An arginine, long and positively charged, stands on a helix of the target, offering a binder both hydrogen bonds and a surface to lean against. The target is endonuclease III from Xanthobacteraceae, possibly just one domain of it, and the binder is a nanobody.

Target sequence: MVTKRAQEICAVLVRLAAPDLSPKQLFDAVRQEFPDATRKEIVRAAFLAVITTADADCNKARKLQSFALAERPVAGTEI

Starting nanobody: EVQLVESGGGLVQAGGFLRLSCELRGSTFSNYITAWFRQAPGKEREFVAGMTSLGDTFEFVKGRFTISRDNAKSTVYLQMSSLKPEDTAIYFCARYEFRSGGSGSSDRLYWGRGTQVTVSS

The two are predicted to dock like this:
Amino acid sequence: MVTKRAQEICAVLVRLAAPDLSPKQLFDAVRQEFPDATRKEIVRAAFLAVITTADADCNKARKLQSFALAERPVAGTEI
Amino acid sequence: EVQLVESGGGLVQAGGFLRLSCELRGSTFSNYITAWFRQAPGKEREFVAGMTSLGDTFEFVKGRFTISRDNAKSTVYLQMSSLKPEDTAIYFCARYEFRSGGSGSSDRLYWGRGTQVTVSS
Repeated sequence: MVTKRAQEICAVLVRLAAPDLSPKQLFDAVRQEFPDATRKEIVRAAFLAVITTADADCNKARKLQSFALAERPVAGTEI
Repeated sequence: EVQLVESGGGLVQAGGFLRLSCELRGSTFSNYITAWFRQAPGKEREFVAGMTSLGDTFEFVKGRFTISRDNAKSTVYLQMSSLKPEDTAIYFCARYEFRSGGSGSSDRLYWGRGTQVTVSS
């Protein structure tokens, strides 16, 4: 079962991702709505968002994938 | 032609286990996401698990479903354990390829035909 929290973060990412928003700006915008979300949690939701937007908006899917890779935790590091 | 071929579905009693396979044929692109979705009758398609080409995994049925891969066989697996009747669904493999060229218009999304999993009580 997909959790309600993961779906909510995914929906926010799909709504906010835009060509003029940097990865940091997008991350901060998500943290404003989910102040206790970890970087790992947000990145996982971003990969879910890639898959869910791929057919409808391939440019947004690429933006979300780039965001997820830019924000992915280095091994052994988490927020 | 790119194909995703699912197998491993079937009828199983509650508490049992199954391993689903998704074999990729025809593509060698290196930047992708592979995912499992499921769809029960009358319900929306639901994300179950995913894996990036870098090996990061995302599993939404925590503690019961695990995604893995065997690159030599070009195959991604979904190991399902402690199965419940609510897990009954058609399970689809999907692959999204992020192709070079800079624009998302060259990216490709592929779906398998699905494999039925039925969990009886």

Numbering runs sequentially along each chain, without an antibody scheme. Every structure and effect here comes from computational prediction, not measurement. Each round changes the parent, the best design so far, beginning with a nanobody that has no reliably modelled position on the target.

## Round 1: position 31

Looking at Asn31 to Thr in CDR1, the predicted binding verdict is neutral. Neither small polar side chain yields a dependable complex, and the parent stays.

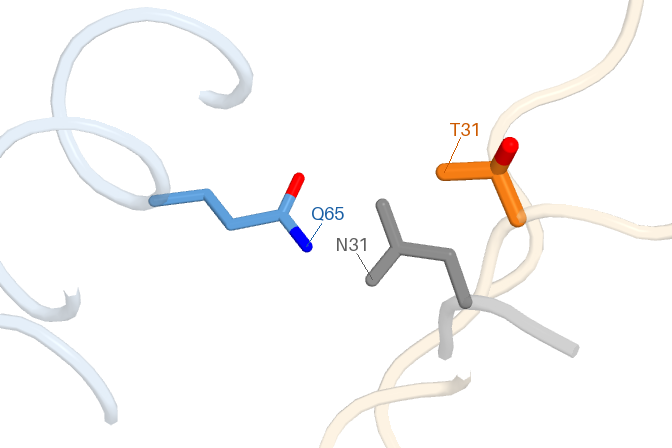
Asn31 to Thr beside target Gln65, with the old side chain gray, the new one orange and target residues blue. These views use one predicted model apiece and draw its polar contacts as dashes; the text goes by what most predictions agree on, which may be fewer bonds.

## Round 2: position 98

Phe98 to Ser in CDR3: predicted binding holds about steady, so Phe stays. With the placement uncertain either way, this says little about the ring's value.

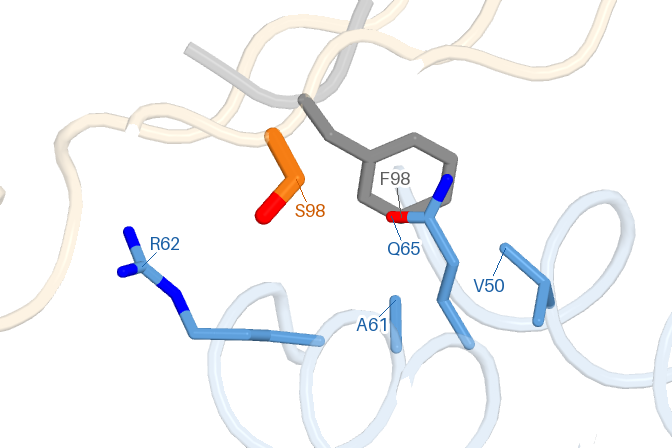
Phe98 to Ser, with target Val50, Ala61, Arg62 and Gln65.

## Round 3: position 96

What Tyr96 to Glu does, basically, is reduce predicted binding. An acid replaces a ring in CDR3, but there are no trustworthy contacts to explain the loss. Tyr remains.

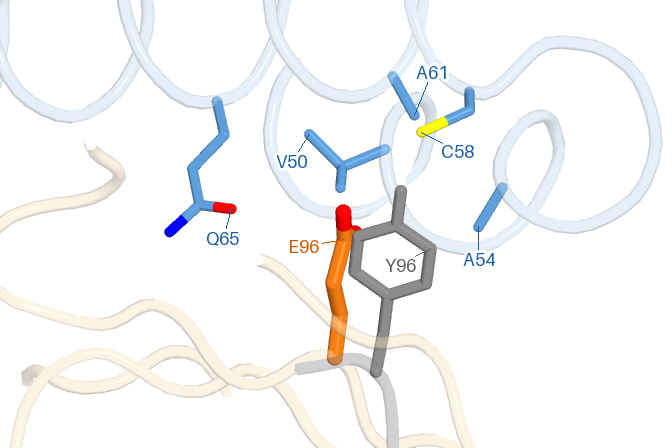
Tyr96 to Glu, with target Val50, Ala54, Cys58, Ala61 and Gln65.

## Round 4: position 107

For Asp107 to Ser in CDR3, the predicted verdict is strongly favorable. The nanobody now settles into a defined position, where Ser107 hydrogen-bonds to target Arg62. A small neutral hydroxyl may be easier to accommodate here than a carboxylate, which is costly to strip of water. This design becomes the parent.

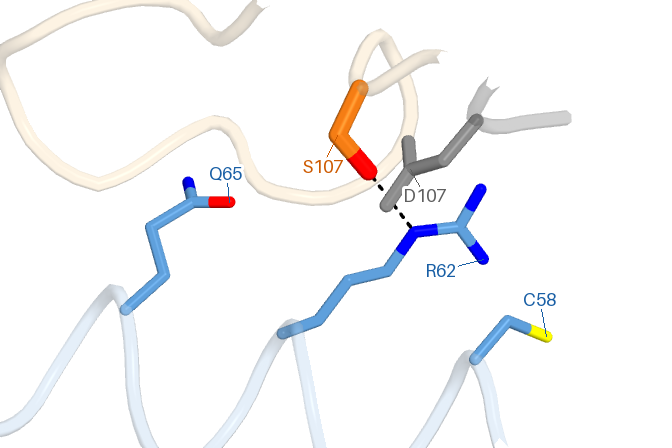
Asp107 to Ser, with target Cys58, Arg62 and Gln65.

## Round 5: position 58

Phe58 to Ile in CDR2: predicted binding deteriorates versus the parent. Phe rests against target Arg44, while Ile reaches target Val2 and Leu48 as well, and binder Tyr96 picks up target Ile51. The added contacts do not explain the decline, though a flat ring may suit arginine better than a branched chain does. Phe is retained.

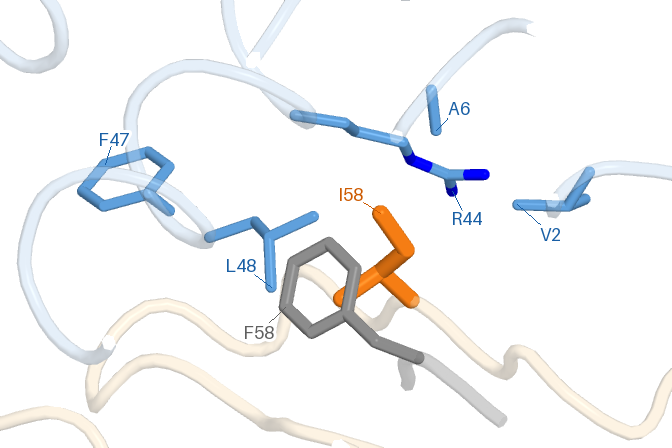
Phe58 to Ile, with target Val2, Ala6, Arg44, Phe47 and Leu48.

## Round 6: position 58

What Phe58 to Lys does is sharply reduce predicted binding. The complex loses its defined arrangement, plausibly because a positive charge replaces the ring beside target Arg44. Both substitutions suggest a preference for an aromatic, and Phe stays.

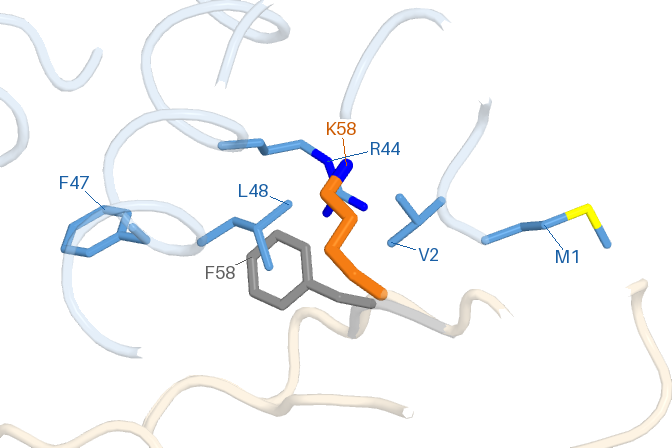
Phe58 to Lys, laid onto the parent's pose, with target Met1, Val2, Arg44, Phe47 and Leu48.

## Round 7: position 104

Looking at Gly104 to Trp in CDR3, the predicted verdict is unfavorable. Gly only grazes target Arg62, and with Trp the nanobody can no longer be placed reliably. The loop may need glycine's flexibility or lack room for an indole. The change is dropped.

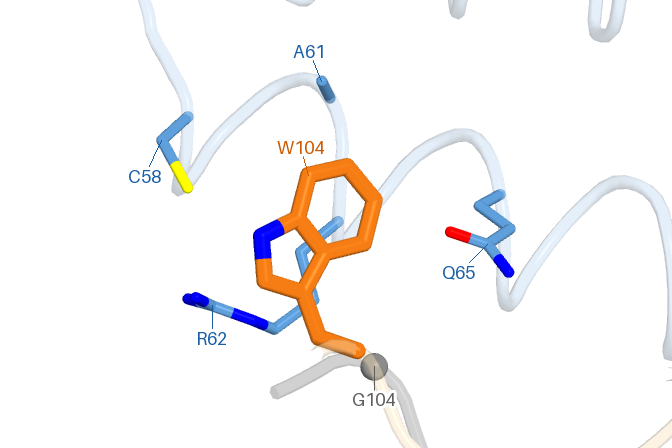
Gly104 to Trp, with target Cys58, Ala61, Arg62 and Gln65.

## Round 8: position 57

Thr57 to Pro in CDR2: predicted binding improves over the parent. The Thr backbone hydrogen-bonds to target Arg44, whereas Pro makes no lasting contact, and the nanobody shifts on the target.

In the binder's framework, Glu46 and the backbone of Phe47 gain hydrogen bonds to the backbone of target Met1, and Phe47 trades packing on target Thr52 for Val2. Binder Ala35 leaves target Ile51, and binder Tyr96 loses its hydrogen bond to target Gln65. Proline restricts the backbone, so it may act indirectly by favoring this arrangement. It is carried forward.

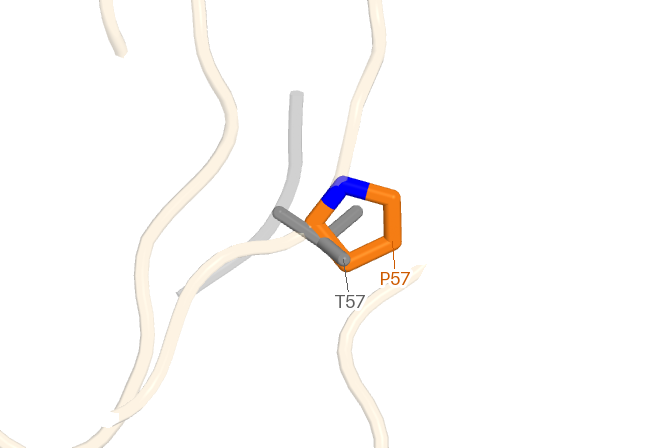
Thr57 to Pro, with the old binder laid onto the new pose and no target residue close enough to draw.

## Round 9: position 96

What Tyr96 to Arg does is boost predicted binding. Tyr lies against target Val50, Ala54 and Ala61. Arg keeps the packing on Val50 and Ala61, hydrogen-bonds to the backbone of target Val50 and Thr53, and forms a salt bridge with target Asp55. Backbone carbonyls and an acid suit a positive hydrogen-bond donor, which could also explain the earlier loss with Glu.

Nearby, binder Ala35 and Ala94 gain target Ile51 and binder Phe37 gains target Thr52, while binder Ile33 and Leu109 lose packing. Arg96 joins the parent.

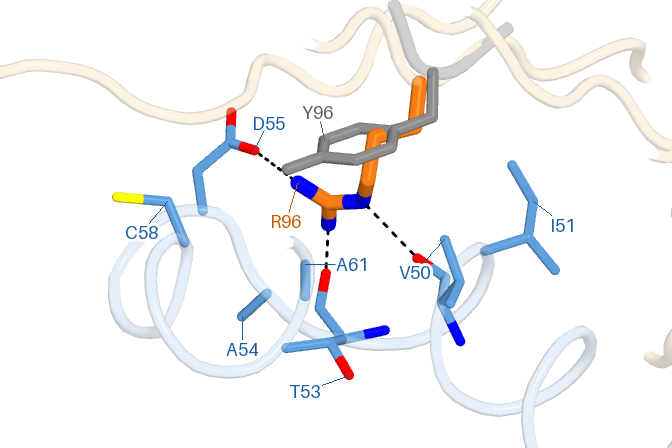
Tyr96 to Arg, with target Val50, Ile51, Thr53, Ala54, Asp55, Cys58 and Ala61.

## Round 10: position 96

For Arg96 to His, the predicted verdict is strongly unfavorable. His touches target Val50 and Ala54 but supplies neither the salt bridge nor the backbone hydrogen bonds, probably because it is shorter and mostly uncharged. Binder Phe37, Ala94 and Phe98 also lose packing, and new hydrogen bonds from binder Ser105 and Ser107 do not compensate. Arg stays.

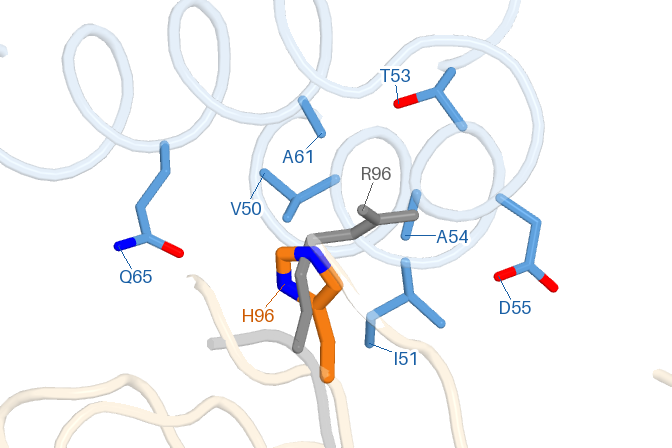
Arg96 to His, with target Val50, Ile51, Thr53, Ala54, Asp55, Ala61 and Gln65.

## Round 11: position 106

Ser106 to Thr in CDR3: predicted binding is essentially unchanged. Both hydrogen-bond to target Arg62 through their backbone, which an extra methyl need not disturb. The parent keeps Ser.

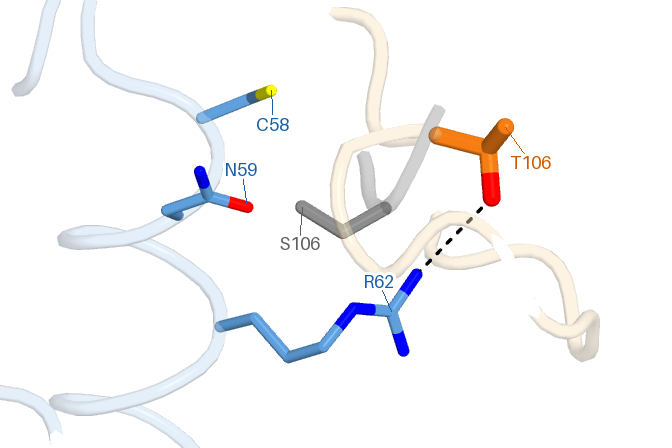
Ser106 to Thr, with target Cys58, Asn59 and Arg62.

## Round 12: position 98

What Phe98 to Val does is cut predicted binding heavily. Phe spans target Val50, Ala61, Arg62 and Gln65, while Val reaches only the latter pair. Binder Ser106 also loses its bond to Arg62, although binder Ile33 and Leu109 gain target Ile51.

The ring appears to bridge neighboring helices. Its removal in round 2 probably went unnoticed because there was no settled interface to disrupt. Phe is kept.

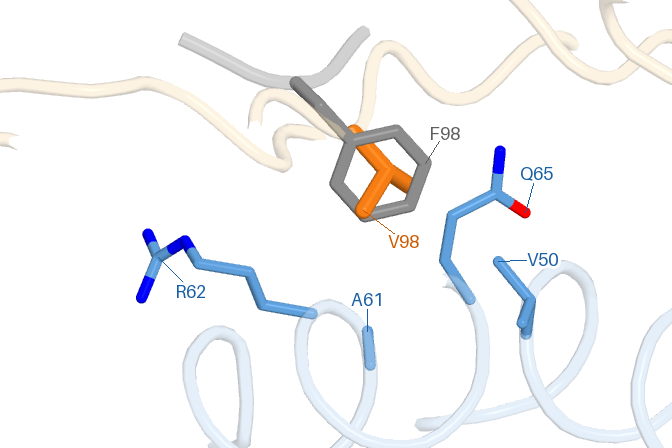
Phe98 to Val, with target Val50, Ala61, Arg62 and Gln65.

## Round 13: position 105

Looking at Ser105 to Tyr in CDR3, the predicted verdict is neutral. Either residue merely brushes target Arg62, so the added ring seems to find little to engage. The parent is unchanged.

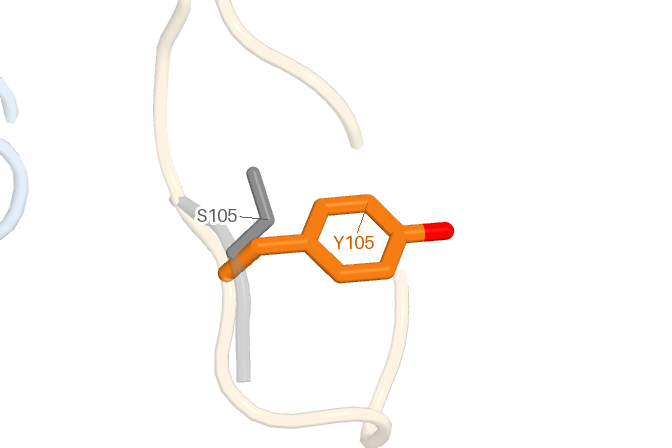
Ser105 to Tyr, with no target residue close enough to draw.

## Round 14: position 99

Arg99 to Tyr in CDR3: predicted binding improves on the parent. The backbone hydrogen bond from Arg99 to target Arg62 disappears and Tyr has no persistent target contact, but binder Ser107 gains a hydrogen bond to the backbone of target Cys58. The benefit may come from reshaping the loop or removing a positive charge near Arg62; the contacts cannot settle which. Tyr99 is carried forward.

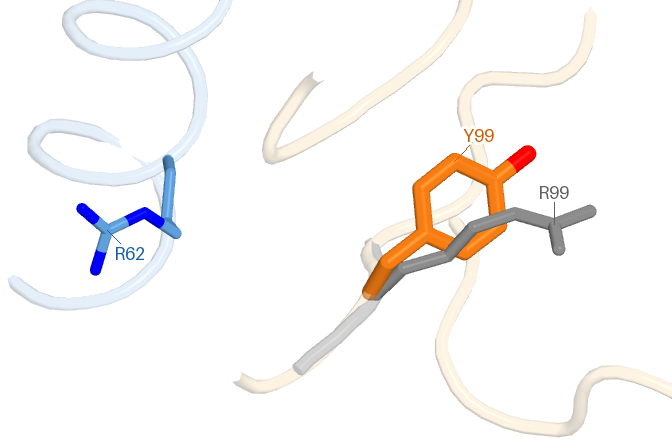
Arg99 to Tyr, with target Arg62.

## Round 15: position 94

What Ala94 to Met does, basically, is leave predicted binding as it was. Both sit against target Ile51 from the base of CDR3. With Met, binder Arg96 adds backbone partners at target Ala54 and Asp55 and binder Ile33 reaches Ile51, while binder Ala35, Phe37 and Phe65 lose packing. Gains and losses seem to cancel, and Ala stays.

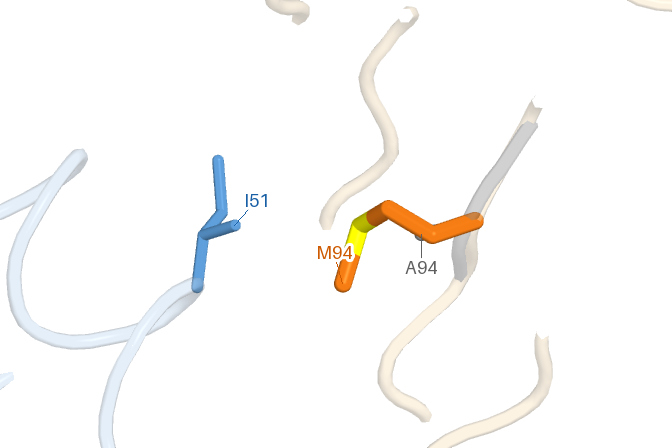
Ala94 to Met, with target Ile51.

## Round 16: position 107

For Ser107 to Asp, the predicted verdict is unfavorable. Asp forms a salt bridge with target Arg62 in place of serine's hydrogen bond to the backbone of target Cys58. Despite some new contacts, binder Arg96 loses its salt bridge with target Asp55, and binder Ser106 loses its bonds to target Cys58 and Asn59. An attractive charge pair apparently costs more in the surrounding network than it returns. As in round 4, Ser is preferred, and it stays.

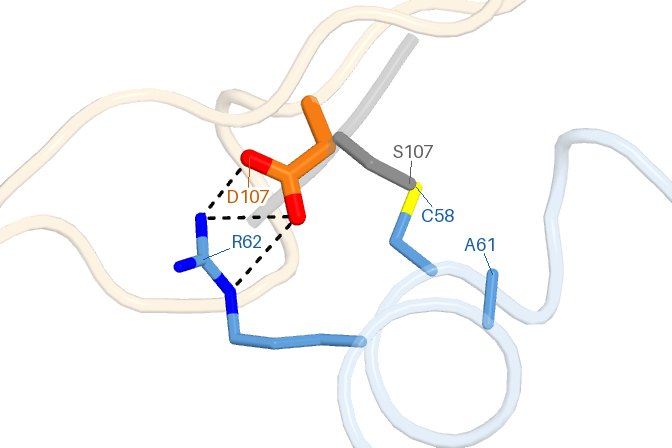
Ser107 to Asp, with target Cys58, Ala61 and Arg62.

## What this target wants

The best design is the one from round 14, carrying Thr57 to Pro, Tyr96 to Arg, Arg99 to Tyr and Asp107 to Ser. It is predicted to bind far better than the start, with a confidently modelled interface.

Final nanobody: EVQLVESGGGLVQAGGFLRLSCELRGSTFSNYITAWFRQAPGKEREFVAGMTSLGDPFEFVKGRFTISRDNAKSTVYLQMSSLKPEDTAIYFCARREFYSGGSGSSSRLYWGRGTQVTVSS

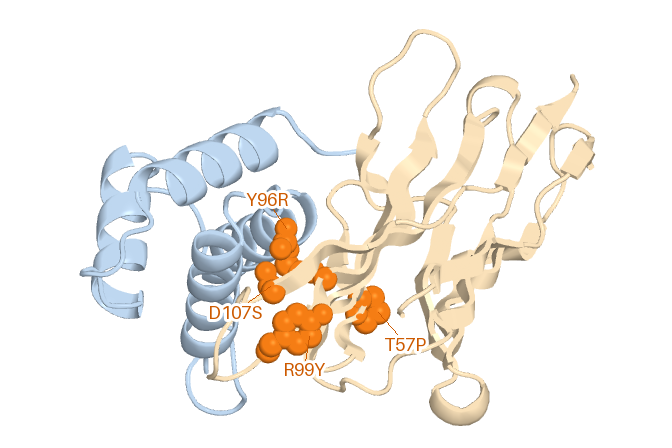
The final complex, with the target pale blue, the binder pale orange and side chains that differ from the start as orange spheres.

The predictions favor a long, positive donor at binder position 96, reaching target Asp55 and the backbone of Val50 and Thr53. They favor a large ring at binder 98, across target Val50, Arg62 and Gln65, and an aromatic at binder 58, which ends up against target Phe47. Small hydroxyl residues suit binder 106 and 107, beside target Cys58 and Asn59. Binder Pro57 and Tyr99 seem to help indirectly.

The modelled framework also carries much of the interface: binder Phe37, Phe47 and Phe60 together cover target Val2, Leu48, Ile51 and Thr52, while binder Glu46 and Phe47 hold the backbone of target Met1. These positions were not varied.

In the binder, the predictions argue against Glu or His at 96, Val at 98, Ile or Lys at 58, Trp at 104, and Asp at 107, even when it pairs with target Arg62.